Target, the energy transducer TonB from Taibaiella (possibly one domain of it): MKYLILILLFGVISPGLHAQQAIVANPVASVSEKERPQYPGGDAALKRYLCLNLRYPNKAIDQKIQGEVVVSFLIDEQGHISDIAATKGIGYGCDEEAIRVVKAMPKWQAGRLNGKPVKMTYNLPVVFELQEDGPEK

Starting binder, a nanobody (VHH): QVKLEESGGGLVQAGGSLRLSCAASGRTNSINNMGWFRQTPGKERELVAAINVKMRNTHYADSVKGRFTISRDNAKSTVYLQMNSLKPEDTAVYYCAANREDKPDYYWGPGTQVTVSS

Here is the predicted structure of the unmutated complex.
């Protein structure tokens, strides 16, 4: 059974450029252009980072705790991360581990409004799922 | 100390398959993840596939998704790379790598050559 919810990148959104192709004419007070923050290298690089760096706490392994931790954090205009908190947790050390990997991230690409970097909050789901029992190949 | 040894490389025609193995020995209890990198001359090593040793967490490079499968024998500290539908572009030296929780650096195997002829 290969049911893998490796990363639900809740706050990761496709580059906003493609979503803006339907405009024919704008009023003078046009809709603001907003780009979400991105991990350097995009969604694929974020998934790679989590795969390579996420650890399963021994307490969670022992109690077979699985689930999703949601980590909220602020990304400033320079891409620095702050205000890191688990807003949805599963305990057993998983919340602390999810926070640890966010703290260890490189700078992000800042979110933008009308081409200018702006401070934005990002919500990252971090999934803890144990390997199934049985032979592995 | 952790030692990695690859096997299973060789020459294969395009469209064929190979299975790489990597056995870890030594102080393997702190290994957090294992994976496969590949390198062609003049280029940096690139990640091909990775697997977390304790969780259902795998990653594949876009160029190999759907063709390659990484797996692990939990009891033996051995990781496999099943490579199907091989293309000449897959020709490279393939390196097994492991990362420990307590060290920032990867441990590397000596590498195994995979050559895919057209």
């Amino acid at each position: 059974m290969k049911y893998l919810i490796l990363i639900l990148l809740f706050g990761v959104i496709s580059p906003g450029l493609h979503a803006q192709q339907a405009i024919v004419a704008n009023p003078v007070a046009s809709v603001s252009e907003k780009e979400r923050p991105q991990y350097p290298g995009g969604d694929a690089a974020l998934k790679r980072y989590l795969c390579l760096n996420l650890r399963y706490p021994n307490k969670a392994i022992d109690q077979k705790i699985q689930g999703e931790v949601v980590v909220s954090f602020l990304i400033d205009e320079q891409g620095h991360i702050s205000d890191i908190a688990a807003t949805k947790g599963i305990g057993y050390g998983c919340d602390e581990e999810a926070i640890r990997v966010v703290k260890a991230m490189p700078k992000w690409q800042a979110g933008r409004l009308n081409g200018k970097p702006v401070k934005m909050t990002y919500n990252l789901p971090v999934v803890f799922e144990l390997q199934e029992d049985g032979p592995e190949k | 100390q952790v030692k990695l040894e690859e096997s299973g490389g060789g020459l294969v025609q395009a469209g064929g398959s190979l299975r790489l193995s990597c056995a870890a020995s030594g102080r393997t209890n702190s290994i957090n993840n294992m994976g496969w990198f590949r390198q062609t001359p003049g280029k940096e090593r690139e990640l091909v596939a990775a697997i977390n040793v304790k969780m259902r967490n795998t990653h594949y490079a876009d160029s190999v998704k759907g063709r390659f499968t990484i797996s692990r024998d939990n009891a033996k500290s051995t990781v496999y790379l099943q490579m199907n539908s091989l293309k000449p572009e897959d020709t490279a030296v393939y390196y097994c790598a492991a990362n420990r929780e307590d060290k920032p650096d990867y441990y590397w195997g000596p590498g195994t050559q995979v050559t895919v002829s057209s």

The site combined a helical surface around target R48, C51 and L52, the loop from L54 to Y56, nearby I61, and a strand end at F128 and E129. The nanobody met it mainly through CDR2, with help from CDR1, CDR3 and the framework. Numbering is sequential along each chain rather than by an antibody scheme, and target residues are labelled as such. All structures and binding outcomes here were computed, not measured.

Trial 1 made N57L+T58F+H59M in CDR2. N57 had rested on target C51, T58 had grazed it, and H59 had lain against target R48 and C51. The variant was predicted to bind far more tightly than the start and became the current lead. L57 now reached target L50 as well as C51, F58 brushed target K47 and C51, and M59 kept the histidine's partners. Leucine plausibly suited this nonpolar patch better than asparagine, though the trial could not apportion credit.

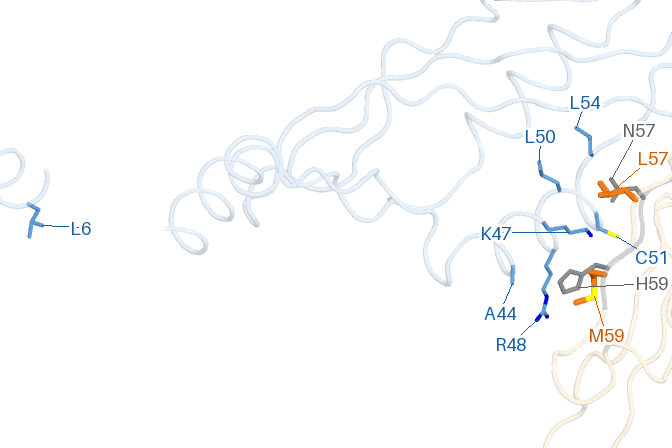
N57L and H59M near target R48, L50 and C51, with old side chains gray, new ones orange and target residues blue. Dashes in these pictures mark polar contacts in a single prediction; some don't hold up in repeat predictions, and the text doesn't count them.

Trial 2 tried V53I, at a CDR2 residue that only skimmed target Q131. Predicted binding was tighter, and the substitution joined the current lead. I53 made no closer contact, but framework R72 settled against target Q131, so any benefit was probably indirect.

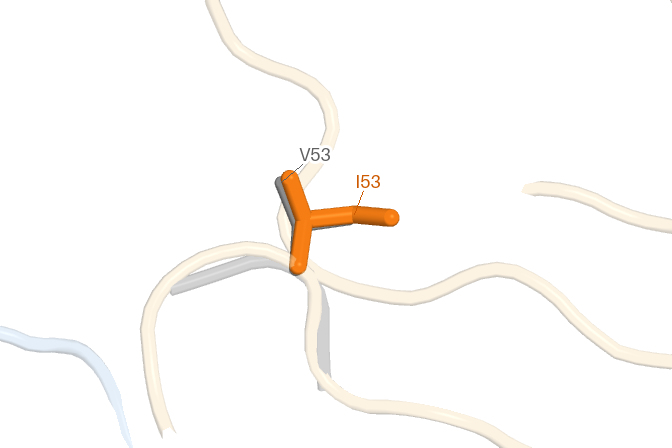
V53I, with no target residue close enough to be drawn.

Trial 3 combined N32Y+N52W+K54Y. N32, in CDR1, hydrogen-bonded to the backbone of target L54, and N52 to that of target C51 and L54. K54 leaned on target I61, and the backbones of N52 and K54 both bonded to target Q131. The variant was predicted to bind far more weakly than the current lead, with no reliable pose. Aromatic rings may have crowded out the asparagines' close hydrogen bonds.

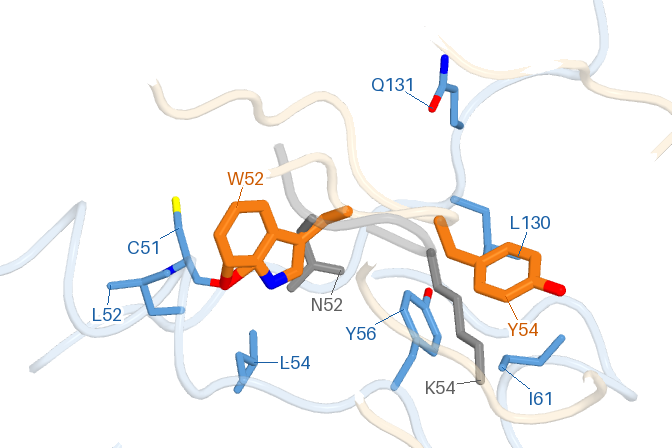
N52W and K54Y near target C51, L54, I61 and Q131.

Trial 4 tested N33D in CDR1, where the asparagine touched target L52 and hydrogen-bonded to its backbone. Much weaker binding was predicted, and the complex could not be modelled with confidence. Aspartate is about the same size but cannot donate a side-chain hydrogen bond, so it may have left a negative charge facing a backbone carbonyl.

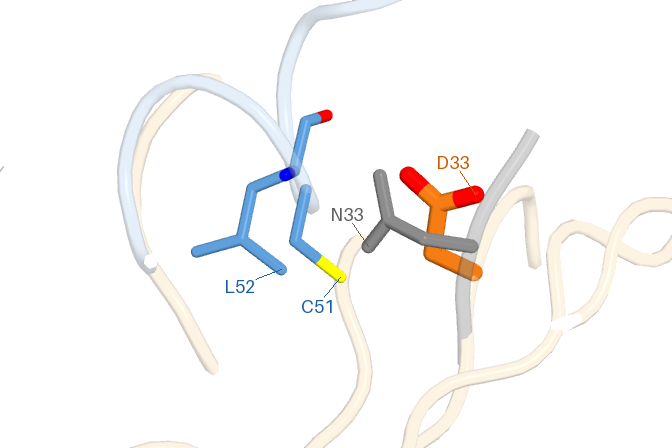
N33D beside target C51 and L52.

In trial 5, L57S replaced the leucine lying on target L50 and C51. This design was predicted to bind far more weakly. Serine only grazed target C51, and E101 in CDR3 stopped resting on target R55, although framework N74 reached target D133. A small polar side chain probably left the hydrophobic patch uncovered.

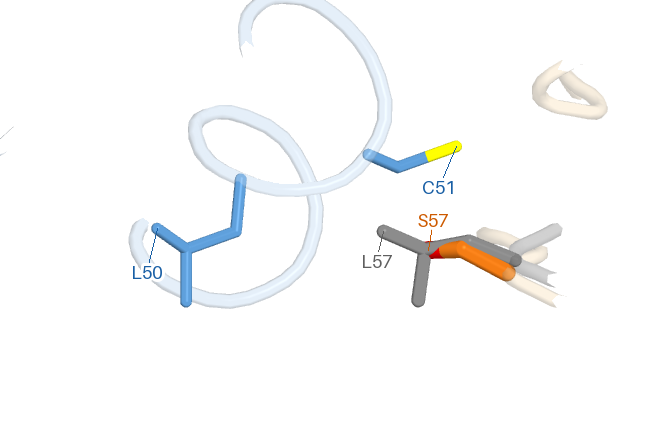
L57S beside target L50 and C51.

Trial 6 introduced I53V+R56K+L57I. I53 skimmed target Q131 and L57 covered target L50 and C51, while R56 paired its backbone with target E129 and formed salt bridges to target E129 and E132. Predicted binding was about the same, and the current lead stayed. Each new residue kept its predecessor's contacts, as might be expected when charge and hydrophobicity are preserved. R72 left target Q131, but K54 gained target Y56 and N74 bonded to target D133, perhaps offsetting the return to valine.

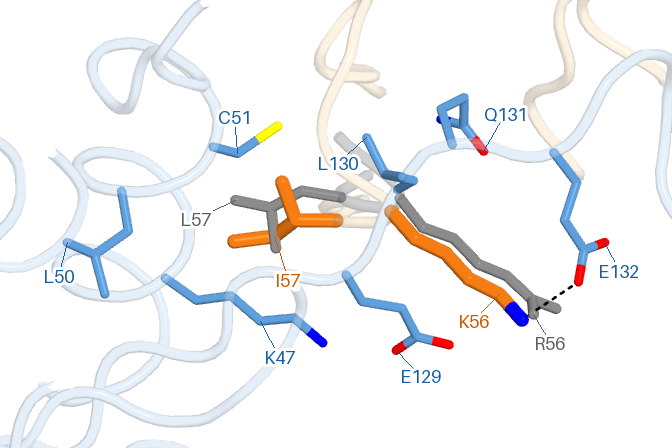
R56K and L57I near target L50, C51, E129 and E132.

Trial 7 made K54R+L57R+Y106W, changing the lysine on target I61, the leucine on target L50 and C51, and a CDR3 tyrosine at the fringe of target L52. The variant was predicted to bind much more weakly and found no dependable pose. A charge on the nonpolar patch was a likely problem, though the other substitutions may have contributed.

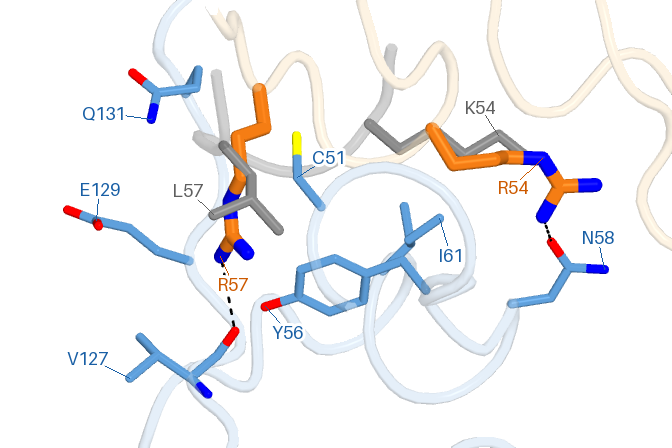
K54R and L57R near target C51, Y56 and I61.

Trial 8, L57G, removed the side chain covering target L50 and C51. Binding was predicted to be far weaker. The nanobody shifted, G57 merely brushed target Q131, and the backbone of N52 lost its bond to that residue. Together with the serine result, this suggested that nonpolar bulk at position 57 helped seat CDR2.

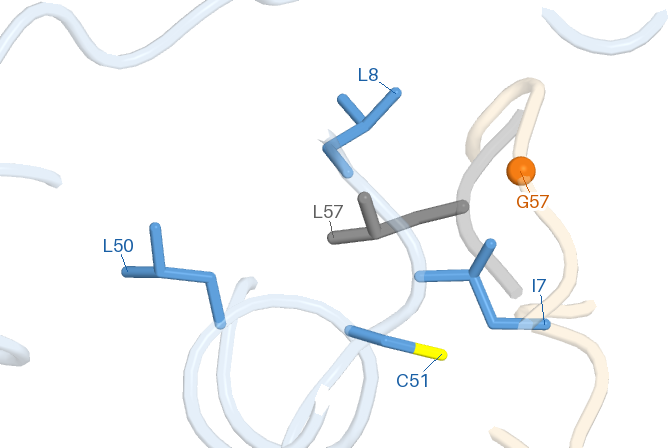
L57G near target L50 and C51.

Trial 9 applied N32E to the asparagine bonded to the backbone of target L54. The design was predicted to bind far more weakly. E32 lay against target R55 without forming a salt bridge, and the hydrogen bond was gone. Proximity to an opposite charge apparently did not repay that loss.

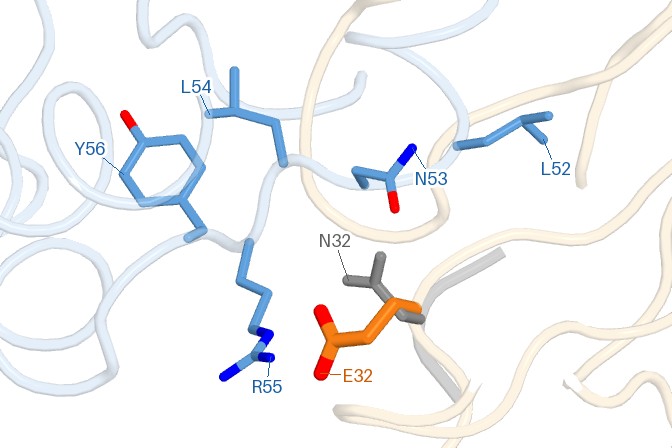
N32E near target L54, R55 and Y56.

Trial 10 brought together I53V+M55R+M59L. I53 lay at the edge of target Q131, M55 nestled among target L54, Y56 and F128, and M59 touched target R48 and C51. Predicted binding weakened greatly, with no trustworthy pose. Arginine would be costly to bury in the methionine's hydrophobic surroundings, making it a plausible but unproven cause.

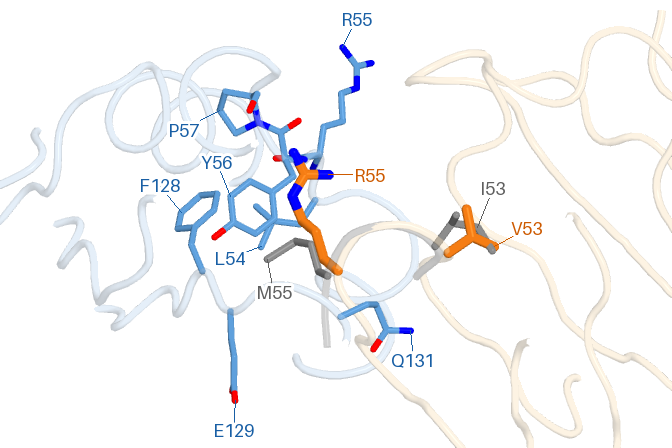
M55R and I53V, laid onto the earlier design's pose, near target L54, Y56, F128 and Q131.

Trial 11 tested R56K alone, at the arginine bridging target E129 and E132. The variant was predicted to bind about as tightly as the current lead, which was retained. Lysine preserved the salt bridges and the backbone pairing, suggesting that either long, positive side chain could serve.

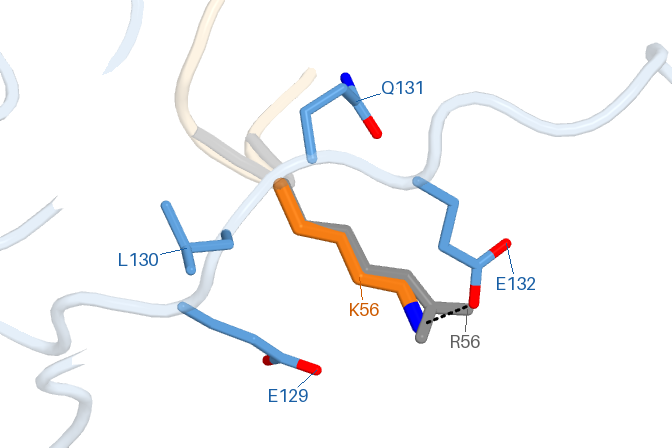
R56K beside target E129 and E132.

Trial 12 made K54Y+R56V+L57M, where the old residues met target I61 and Q131, E129 and E132, and L50 and C51, respectively. Far weaker binding was predicted. Y54 added target Y56 and M57 kept the leucine's partners, but V56 lost the salt bridges. Hydrogen bonds also rearranged: N32 moved from target L54 to Y56, and N52 released target C51 and Q131. Either the lost charge or the disturbed network could have been responsible.

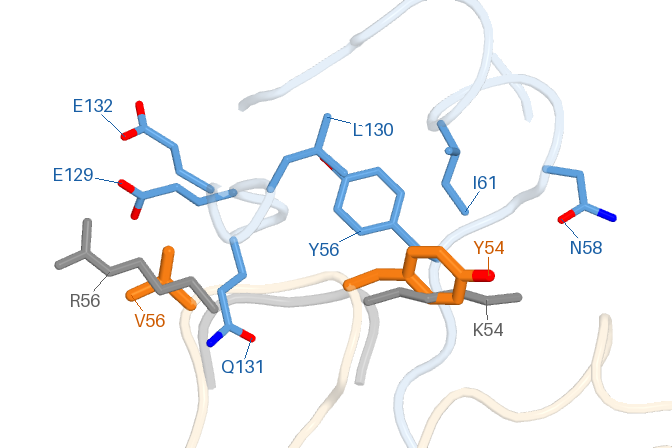
K54Y and R56V near target Y56, I61, E129 and E132.

Trial 13 tried N33L+I53E+Y106M. N33 bonded to the backbone of target L52, while I53 and Y106 lightly touched target Q131 and L52, respectively. The variant was predicted to bind far more weakly, and its placement was uncertain. Leucine, like aspartate, cannot donate the asparagine's hydrogen bond, though its effect was not isolated.

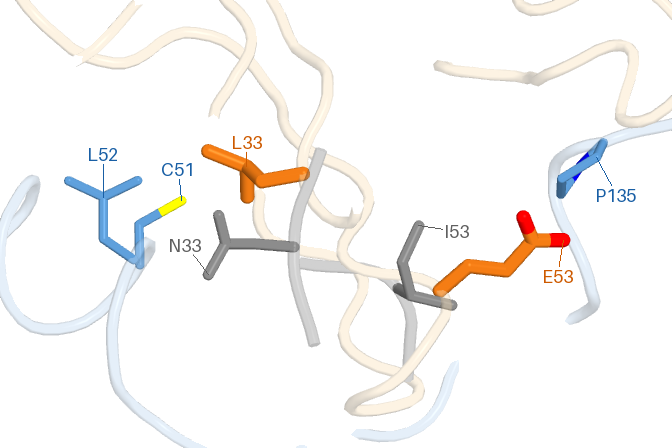
N33L and I53E near target C51, L52 and P135.

In trial 14, M59H restored the starting residue where methionine lay against target R48 and C51. The design was predicted to bind far more tightly and became the current lead. H59 had the same partners, so its own contacts did not explain the gain. Elsewhere, R56 and R72 formed hydrogen bonds to target Q131, and R72 met target E132, hinting at better seating against the target's C-terminal tail. The gain in trial 1 had therefore probably come despite H59M.

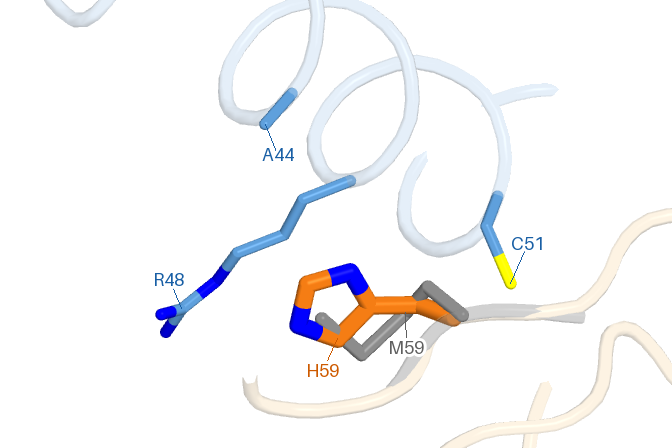
M59H near target A44, R48 and C51.

Trial 15, N52A, shortened a residue that rested on target C51 and bonded to the backbone of target C51 and L54, with its own backbone bonded to target Q131. Predicted binding was much weaker than for the current lead. A52 only grazed target C51 and L54, and N32 and N33 also lost their original hydrogen bonds. N52 thus appeared to hold its CDR1 neighbours in register.

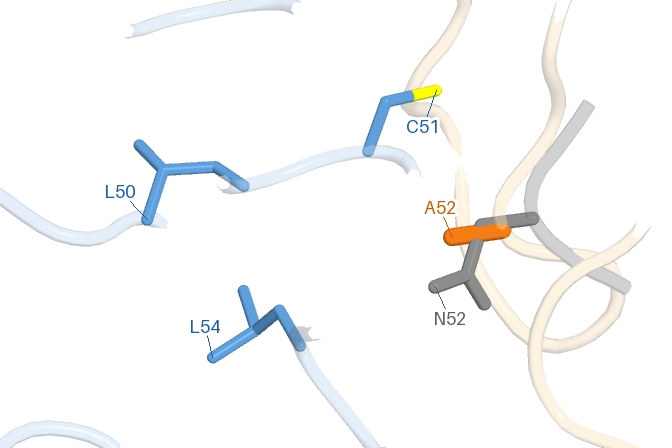
N52A near target L50, C51 and L54.

Trial 16 combined N52M+M55F+F58I. N52 bonded to target C51, L54 and Q131, M55 sat among target L54, Y56 and F128, and F58 by now lay on target Q131 and E136. The variant was predicted to bind far more weakly. The pose moved: M52 touched target C51 and L54 without hydrogen bonding, F55 added target R55 but lost a backbone bond to target Q131, and I58 made no lasting contact. Nonpolar contact seemed a poor exchange for the polar network, though no single substitution could be blamed.

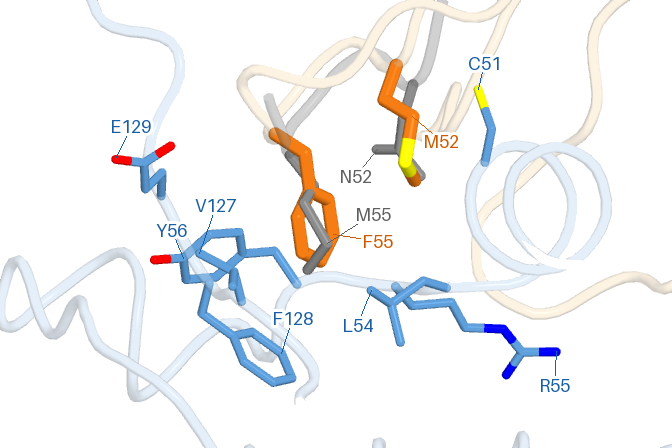
M55F and N52M near target C51, L54, Y56 and F128.

Trial 17 made F58W at the ring resting on target Q131 and E136. This variant was predicted to bind far more weakly. W58 only brushed target K47 and C51, while I51 and R56 lost interactions with target Q131. The larger ring probably did not fit against the tail.

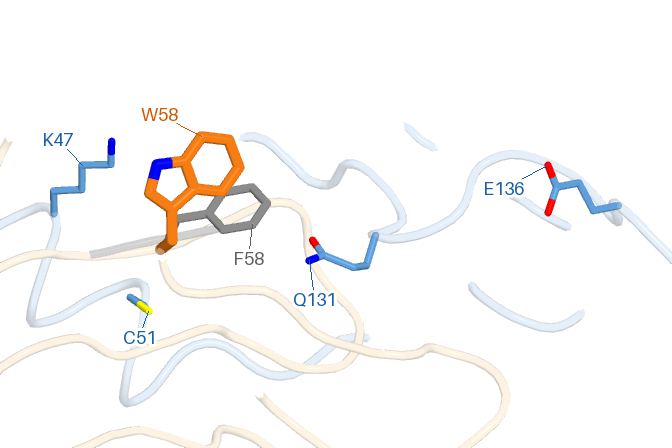
F58W near target K47, C51, Q131 and E136.

The best design came from trial 14, carried V53I+N57L+T58F, and was predicted to bind far more tightly than the start, with a confidently modelled interface: QVKLEESGGGLVQAGGSLRLSCAASGRTNSINNMGWFRQTPGKERELVAAINIKMRLFHYADSVKGRFTISRDNAKSTVYLQMNSLKPEDTAVYYCAANREDKPDYYWGPGTQVTVSS

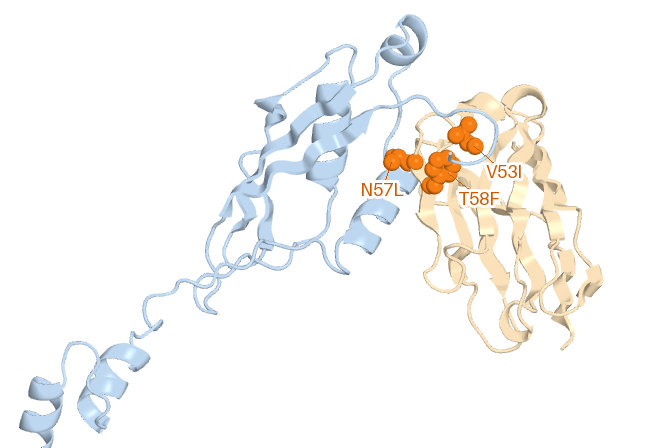
The final complex, with the target pale blue, the binder pale orange and side chains that differ from the start as orange spheres.

For this target, the predictions favored asparagines at binder positions 32, 33 and 52, hydrogen-bonded to the target backbone from C51 to L54. They favored leucine, or perhaps isoleucine, at 57 over target L50 and C51, and histidine over methionine at 59. Position 56 accepted arginine or lysine beside target E129 and E132. K54 on target I61 and M55 among target L54, Y56 and F128 seemed worth keeping, though neither was changed alone. F58, supported by framework R72 and perhaps indirectly by I53, engaged the target's tail around Q131. The changes to avoid, by these predictions, were acids at 32 or 33, loss of the amide at 52, serine or glycine at 57, tryptophan at 58 and, less certainly, arginine on either hydrophobic patch.